# Shaping a nanobody against a bacterial deaminase-reductase domain

The starting design was a 126-residue nanobody that laid its CDR3 loop along a strand of the target, a bacterial bifunctional deaminase-reductase C-terminal domain-containing protein from Actinomycetota.

Target sequence: MSRYLINMETDLDSLLETYISDIRPEVSGAPWVMLNMISSKNGLATLNGTSGALGGPADKALFRTLRGLADVILVAAETVRTENYSVPVISDRTSQIRASQNRSELPKIAVVTNSLNLNPESTLFSSRDYHPAILTSKTGLNVGAPSLFKNIEIFQIGESFVDLKEAIPALADTYGPVILVEGGPNLNQQLADLDLFDELCITISPRHSSDPQSKAVTTAESYQTGKISLDRELMVGDFAFQRFLRKRSC

Starting nanobody: EVQLVESGGGLVQPGGSLRLSCAASGRTLSDFHMAWYRQAPGKGRELVAGISPDGSTSYADSVKGRFTISRDNAKNTLYLQMNSLRPEDTAVYYCVAYPYEPRTRRLIIDDDYNYWGQGTLVTVSS

Predicted structure:
Amino acid sequence: MSRYLINMETDLDSLLETYISDIRPEVSGAPWVMLNMISSKNGLATLNGTSGALGGPADKALFRTLRGLADVILVAAETVRTENYSVPVISDRTSQIRASQNRSELPKIAVVTNSLNLNPESTLFSSRDYHPAILTSKTGLNVGAPSLFKNIEIFQIGESFVDLKEAIPALADTYGPVILVEGGPNLNQQLADLDLFDELCITISPRHSSDPQSKAVTTAESYQTGKISLDRELMVGDFAFQRFLRKRSC
Amino acid sequence: EVQLVESGGGLVQPGGSLRLSCAASGRTLSDFHMAWYRQAPGKGRELVAGISPDGSTSYADSVKGRFTISRDNAKNTLYLQMNSLRPEDTAVYYCVAYPYEPRTRRLIIDDDYNYWGQGTLVTVSS
Repeated sequence: MSRYLINMETDLDSLLETYISDIRPEVSGAPWVMLNMISSKNGLATLNGTSGALGGPADKALFRTLRGLADVILVAAETVRTENYSVPVISDRTSQIRASQNRSELPKIAVVTNSLNLNPESTLFSSRDYHPAILTSKTGLNVGAPSLFKNIEIFQIGESFVDLKEAIPALADTYGPVILVEGGPNLNQQLADLDLFDELCITISPRHSSDPQSKAVTTAESYQTGKISLDRELMVGDFAFQRFLRKRSC
Repeated sequence: EVQLVESGGGLVQPGGSLRLSCAASGRTLSDFHMAWYRQAPGKGRELVAGISPDGSTSYADSVKGRFTISRDNAKNTLYLQMNSLRPEDTAVYYCVAYPYEPRTRRLIIDDDYNYWGQGTLVTVSS
């Protein structure tokens, strides 16, 4: 019989140290894949067109902490455009941890796209000192213009679309074994359908979304075919922070 | 290392045709994803056509139905057949090959132009 920490009130520092202390092993040589999501109280992924509008100080601090724990940030091209991604910011605490472990200074953003519909002049792709990766398919290389990007690594994995089952190990072999997935909903659903995640970190915002363009967040119930269990729920103010883990078969 | 040399550019009347060639040396083209780009005066470079190692092709909307990319692996040469040429096709045309690491299945794009040709000028004048 499993026991869970449910509705446990805590403060910000304890929240962050709890997530930092979680064990994220390589299982059978496979990388650890964790999804990070935020949901409105009514189950929607965005407010005023972005997920950032749902967040609060504790959620933003956890977001930067989870980024600092990762070797790779995997994210869809649409999310990069919509959320206007730039060079990742991580917490000071995790920056110190990475230095003590001789890890790279920052996690590697890897953008998933089947078309290379990305702006080479955007802040993320034009930075002098930070170079993200692109993960694409054969079709994406054919229809895109990869030579317009500067100092970039492009993974071609898959034919008509990115083959995530092969791509995730390739990213981990190159950059390290801990992968944080920052969405969007379609990428999360693909990983769920392929059983290619280990941990789901969901923030429940107290805010209600009326955004007409918002899509439903992938919830624990979307994964609840006996494959995941609630590991922990912590409360900081009006926000809930849920951690789900994938059950391993023997 | 790959070196690319374009040829076949020149002056042509609207509605005419040209065939561009890109000869490669150093390695065979058969393992490379390759493309033609063009740069009109005062404009940025744009993709014209691409071809994958297995022969799959793609084209910019502005050239579909008029241009054909192909390669001859025996001659280690990439081609661009340009038909029904228009004044707006006037540009310097560049051949490019993408460096590829098969073990990691990745391409590395850098500022070094080792895999770009020097370009060939196509002028379409009325």

Numbering runs sequentially along each chain, without an antibody scheme, and mutations always refer to the binder. All structures and binding effects were computed, and none was tested by experiment.

In CDR3, Arg105, Leu107 and Ile109 formed backbone hydrogen bonds with the target between Asn151 and Gln156, while Arg105 and Arg106 made salt bridges to target Glu166 and Glu153. CDR1 and CDR2 met target Lys138, Leu141 and Asn142, and framework residues Tyr37 and Trp116 rested against target Ser147. This design was the first reference, meaning the best design so far, on which each trial was built.

## Trial 1. H33Y, I109T and D110L

The predicted affinity conferred by H33Y, I109T and D110L trailed that of the reference. His33 had touched target Leu141 and hydrogen-bonded to Asn142, Ile109 had lain against target Ile152, and Asp110 had grazed Asn151. The variant could not be placed reliably, so the cause stayed unclear, and the mutations were dropped.

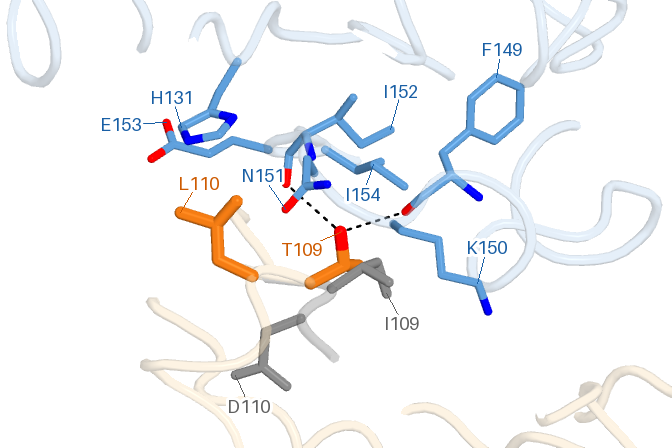
I109T and D110L beside target Asn151 and Ile152, with old side chains gray, new ones orange and target residues blue. Each close-up shows one of several predicted models, with close polar atoms joined by dashes; the text follows the consensus of the predictions, so the two can differ.

## Trial 2. S52K

With S52K applied, predicted binding was reduced. Ser52 had sat against target Lys138, and the mutant had no dependable pose. In these surroundings, a lysine may have brought poorly compensated positive charge close to Lys138. The starting design remained the reference.

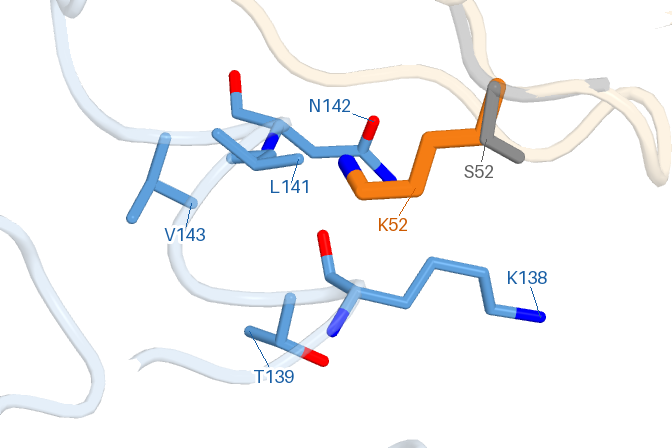
S52K laid onto the earlier pose, near target Lys138, Leu141 and Asn142.

## Trial 3. T104V and R105K

The T104V, R105K mutant was expected to bind more avidly than the reference. Thr104 had only brushed target Phe155, whereas valine settled against Phe155, Ala170 and Asp173. Replacing a hydroxyl with a methyl plausibly suited this partly nonpolar patch. Lys105 preserved the backbone bond to target Gln156 and the salt bridge to Glu166, and Arg103 gained a bridge to target Asp173, although His33 and Tyr37 lost some packing. Both mutations were carried forward, their separate contributions unknown.

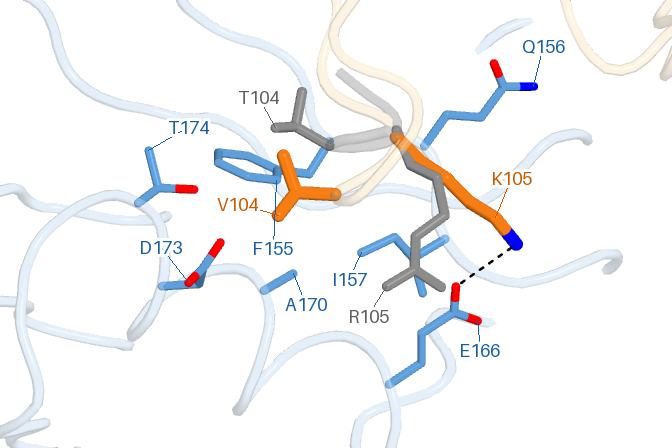
T104V and R105K with target Phe155, Gln156, Glu166, Ala170 and Asp173.

## Trial 4. Y59N, R103H and I108N

The changes were Y59N, R103H and I108N, and the modelled hold on the target became far looser. Arg103 had paired with target Asp173, while Tyr59 and Ile108 had lightly touched target Asn142 and Ile152. Without a trustworthy pose, the loss could not be traced to any one mutation. None was kept.

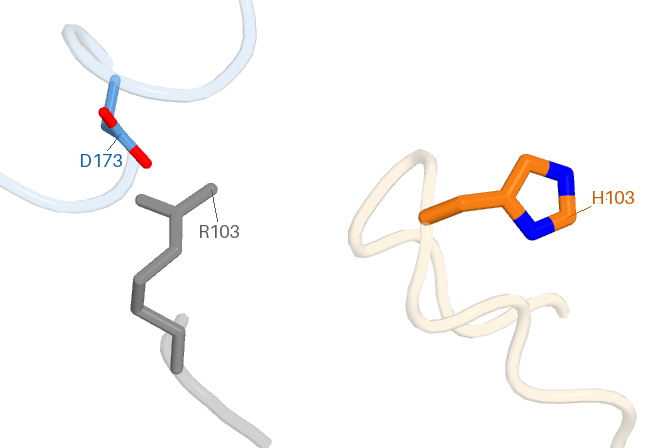
R103H laid onto the earlier pose, beside target Asp173.

## Trial 5. L107I

The L107I variant looked, by prediction, like a better binder than the reference. Both residues made the backbone hydrogen bond to target Ile154, and isoleucine actually gave up leucine's packing on that residue, so the contacts did not explain the gain. Its β-branched side chain may have favored the extended backbone needed for strand pairing. Ile107 was retained.

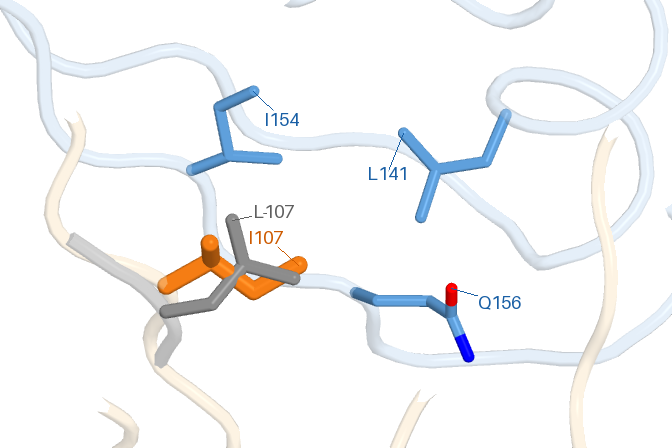
L107I among target Leu141, Ile154 and Gln156.

## Trial 6. T57A, Y98H and I109P

The computed affinity with T57A, Y98H and I109P fell far below that of the reference. Thr57 and Tyr98 had made only glancing contacts, but Ile109 had nestled against target Pro146, Ile152 and Ile154 and bonded to the Ile152 backbone. Proline lacks an amide hydrogen and often disrupts strand pairing, making it a likely suspect, though no reliable pose was available to support this. The set was discarded.

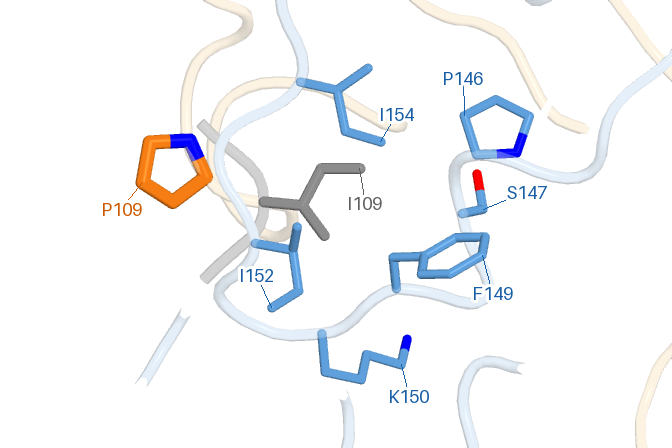
I109P near target Pro146, Ile152 and Ile154.

## Trial 7. V104F and I107M

With V104F and I107M applied, binding was predicted to be greatly reduced. Val104 had fitted against target Phe155 and Ala170, and Ile107 had paired with the Ile154 backbone. The variant's placement was uncertain. Phenylalanine may have been too bulky, or methionine less suited to the strand, and the reference stood.

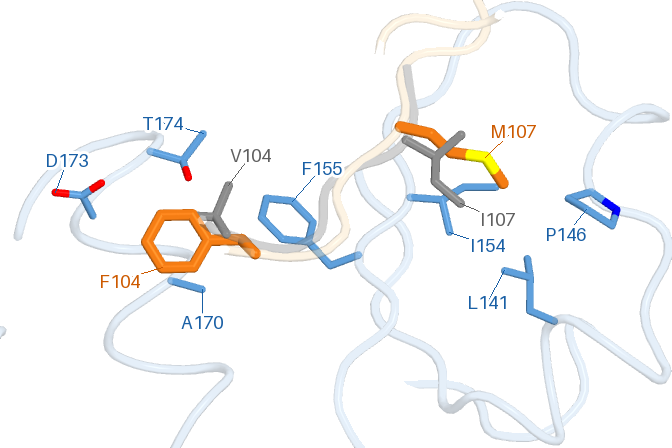
V104F and I107M with target Ile154, Phe155 and Ala170.

## Trial 8. R103T, I108L and D110G

The R103T, I108L, D110G mutant was expected to bind about as well as the reference. Thr103 gave up the salt bridge to target Asp173, Leu108 leaned on target Glu153, and Gly110 stayed peripheral. Elsewhere, gains included a bridge from binder Asp54 to target Lys138, while Ile109 lost its packing on Ile152. The Arg103 bridge thus seemed dispensable or replaceable. The mutations were not adopted.

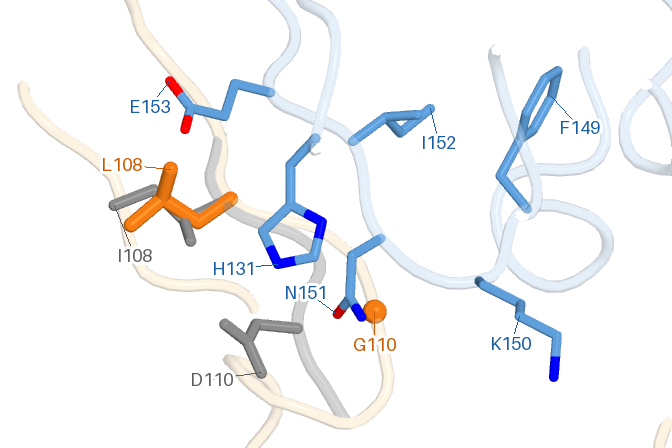
I108L and D110G beside target Lys150, Asn151, Ile152 and Glu153.

## Trial 9. S56Y and R103N

After S56Y and R103N, the modelled hold was neither tighter nor looser. Ser56 had contacted target Lys138, whereas tyrosine lay against Asn142. Asn103 lost the bridge to target Asp173, perhaps offset by new contacts from binder His33, Asp54 and Tyr98. The reference was unchanged.

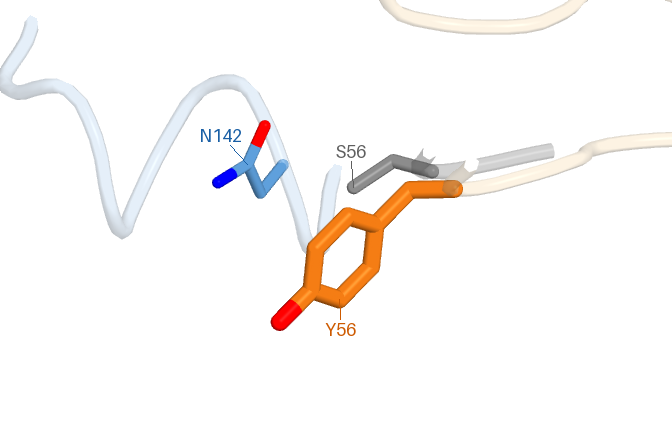
S56Y near target Asn142, with the old binder laid onto the new pose.

## Trial 10. S58N and D110S

The S58N, D110S variant emerged as a better predicted binder than the reference. Asp110 had merely skimmed the target, but Ser110 hydrogen-bonded to Asn151, whose amide is a natural partner for a small hydroxyl side chain. Asn58 brushed target Lys138 and Leu141 as well as Asn142, which serine had already reached. The new bond may have helped, but neither mutation was tested alone. Both were kept.

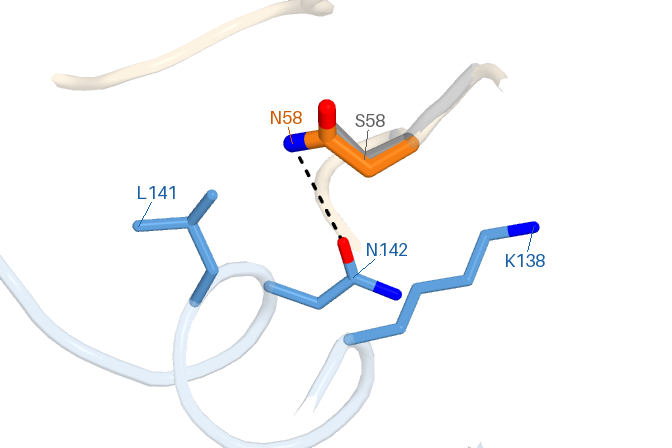
S58N near target Lys138, Leu141 and Asn142, with the old binder laid onto the new pose.

## Trial 11. R103E, K105R and D111S

The predicted affinity conferred by R103E, K105R and D111S lagged far behind that of the reference. Arg105 reproduced lysine's contacts, but Glu103 lost the bridge to target Asp173, and Ser111 lost the backbone hydrogen bond to target Asn151. Since neutral residues at 103 had been tolerated, repulsion between glutamate and Asp173 was a plausible contributor, as was the missing bond at 111. All three were rejected.

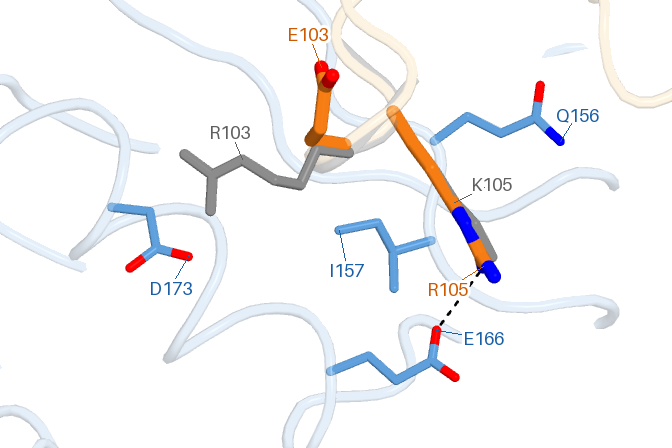
R103E and K105R with target Gln156, Ile157, Glu166 and Asp173.

## Trial 12. H33F, S52K and S56D

With H33F, S52K and S56D applied, computed binding was enhanced. Neither serine had held a steady contact in the reference. Now Lys52 hydrogen-bonded to target Gln156, as did Asn58, and Asp56 formed a salt bridge with target Lys138. Phe33, like histidine, only grazed target Leu141.

S52K alone had been unfavorable in trial 2. The nearby aspartate may have balanced its charge here, or the intervening mutations may have changed its setting. All three mutations entered the reference.

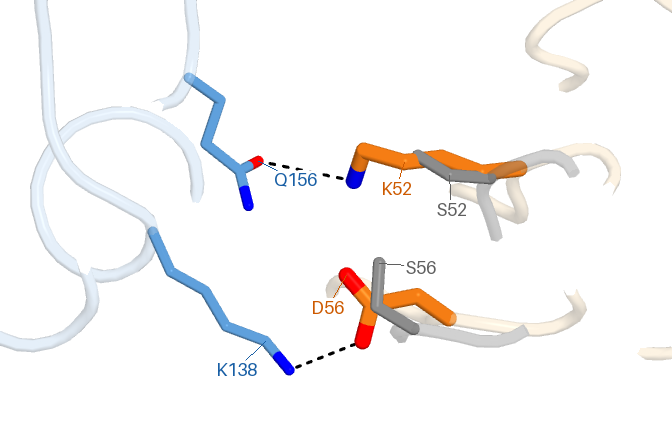
S52K and S56D with target Lys138 and Gln156.

## Trial 13. F33W, R106L and I107V

The F33W, R106L, I107V mutant was expected to bind much less avidly than the reference. Leu106 still lay on the target strand but lost arginine's salt bridge to Glu153 and its contact with Thr174. Val107 kept the backbone bond, and Trp33 still scarcely reached target Leu141. Binder Lys52 and Asn58 also let go of Gln156, and Ile109 of Ile154. The lost charge pair may have mattered, alongside the size changes at 33 and 107. Nothing was carried forward.

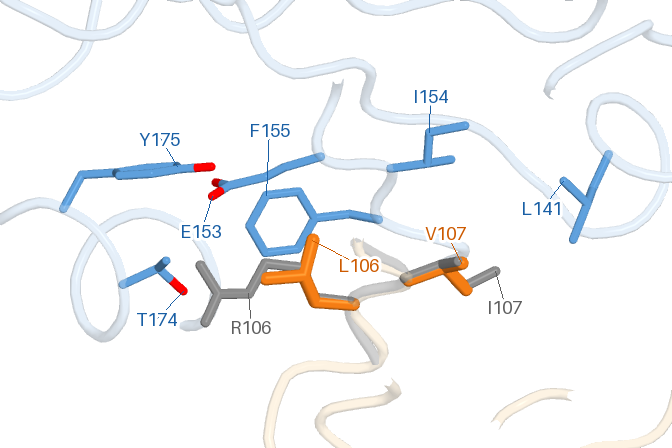
R106L and I107V near target Glu153, Ile154, Phe155 and Thr174.

## Trial 14. N114D

The change was N114D, and the predicted hold stayed about the same. Neither residue touched the target steadily, which probably explained why the added charge mattered little. Binder Leu47 picked up a contact with target Leu141, but the reference kept Asn114.

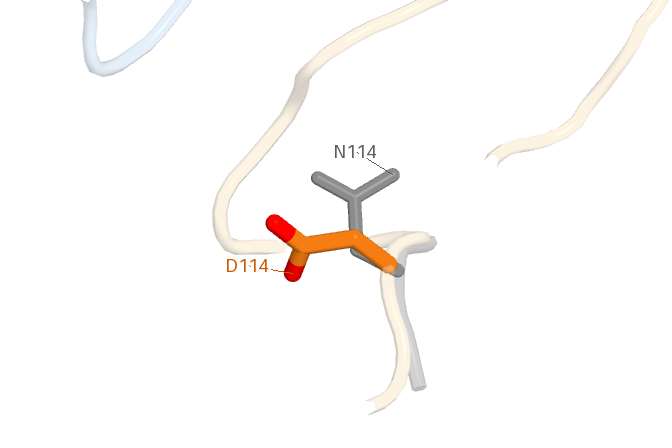
N114D, with no target residue close enough to be drawn.

## Trial 15. F32Y, Y98H and Y113T

The F32Y, Y98H, Y113T variant looked like a better binder than the reference when modelled. Tyr98 had barely reached target Ser147, whereas the smaller histidine sat against it and formed a hydrogen bond. Binder Tyr37 gained contacts with target Ala145 and the Ser147 backbone, and Phe33 settled onto Leu141, though Asn58 lost its bond to Gln156. Positions 32 and 113 made no steady contact before or after, so His98 was the likeliest contributor, without being isolated. All three were kept.

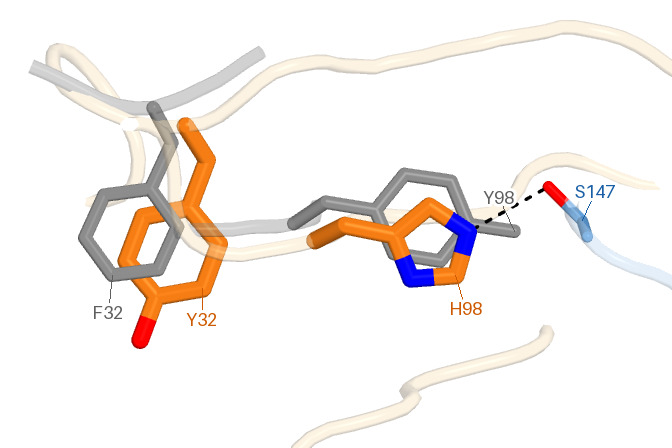
Y98H and F32Y with target Ser147.

## Trial 16. D111E

The predicted affinity conferred by D111E roughly equalled that of the reference. Both residues bonded to target Lys150 and Asn151 through the backbone, which presumably made side-chain length unimportant. Glutamate added packing on Lys150, while binder Trp116 lost its packing on target Leu148. Asp111 stayed.

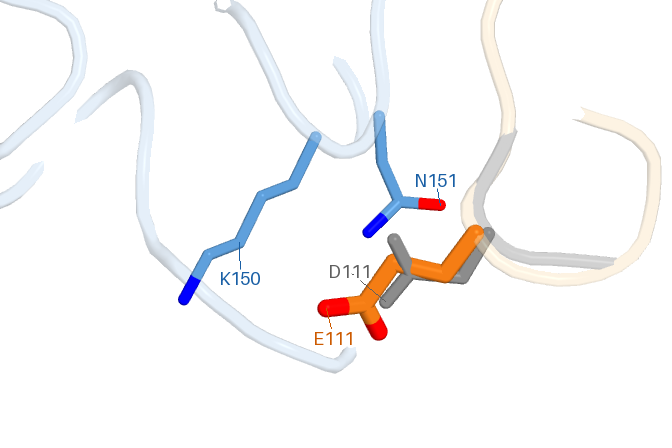
D111E beside target Lys150 and Asn151.

## The resulting design

The best design came from trial 15 and was predicted to bind far better than the start, with a confidently modelled interface. It carried F32Y, H33F, S52K, S56D, S58N, Y98H, T104V, R105K, L107I, D110S and Y113T.

Final nanobody: EVQLVESGGGLVQPGGSLRLSCAASGRTLSDYFMAWYRQAPGKGRELVAGIKPDGDTNYADSVKGRFTISRDNAKNTLYLQMNSLRPEDTAVYYCVAHPYEPRVKRIIISDDTNYWGQGTLVTVSS

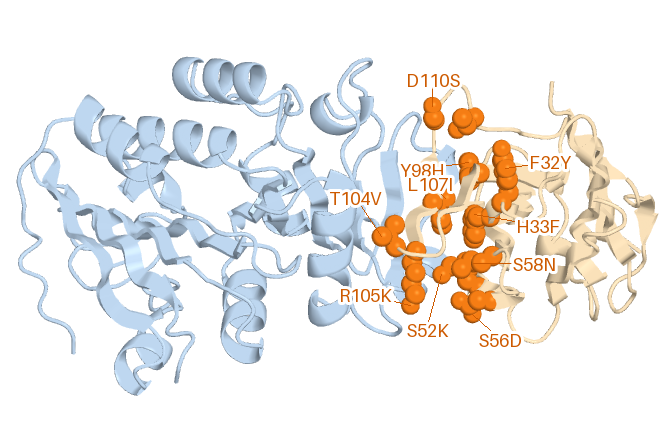
The final complex, with the target pale blue, the binder pale orange and side chains that differ from the start as orange spheres.

## What this target wants from a binder

The predictions favored an extended CDR3 whose residues 105, 107, 109 and 111 paired with the backbone of target Gln156, Ile154, Ile152 and Lys150. Isoleucine suited 107 and 109, and a compact valine at 104 suited the patch at target Phe155 and Ala170. Positive side chains at 105 and 106 matched target Glu166 and Glu153, while 103 tolerated neutral polar residues.

Around that strand, the favored design placed an acid at 56 against target Lys138, hydrogen-bonding Lys52 and Asn58 toward Gln156 and Asn142, and Phe33 on Leu141. Binder His98, Tyr37 and Trp116 surrounded target Ser147.

The predictions argued against proline at 109, a bulky ring at 104, an acid at 103 and removal of the charge at 106, although each warning was inferred from combined mutations. Lysine at 52 depended on context, and was favored only in a design that also carried Asp56.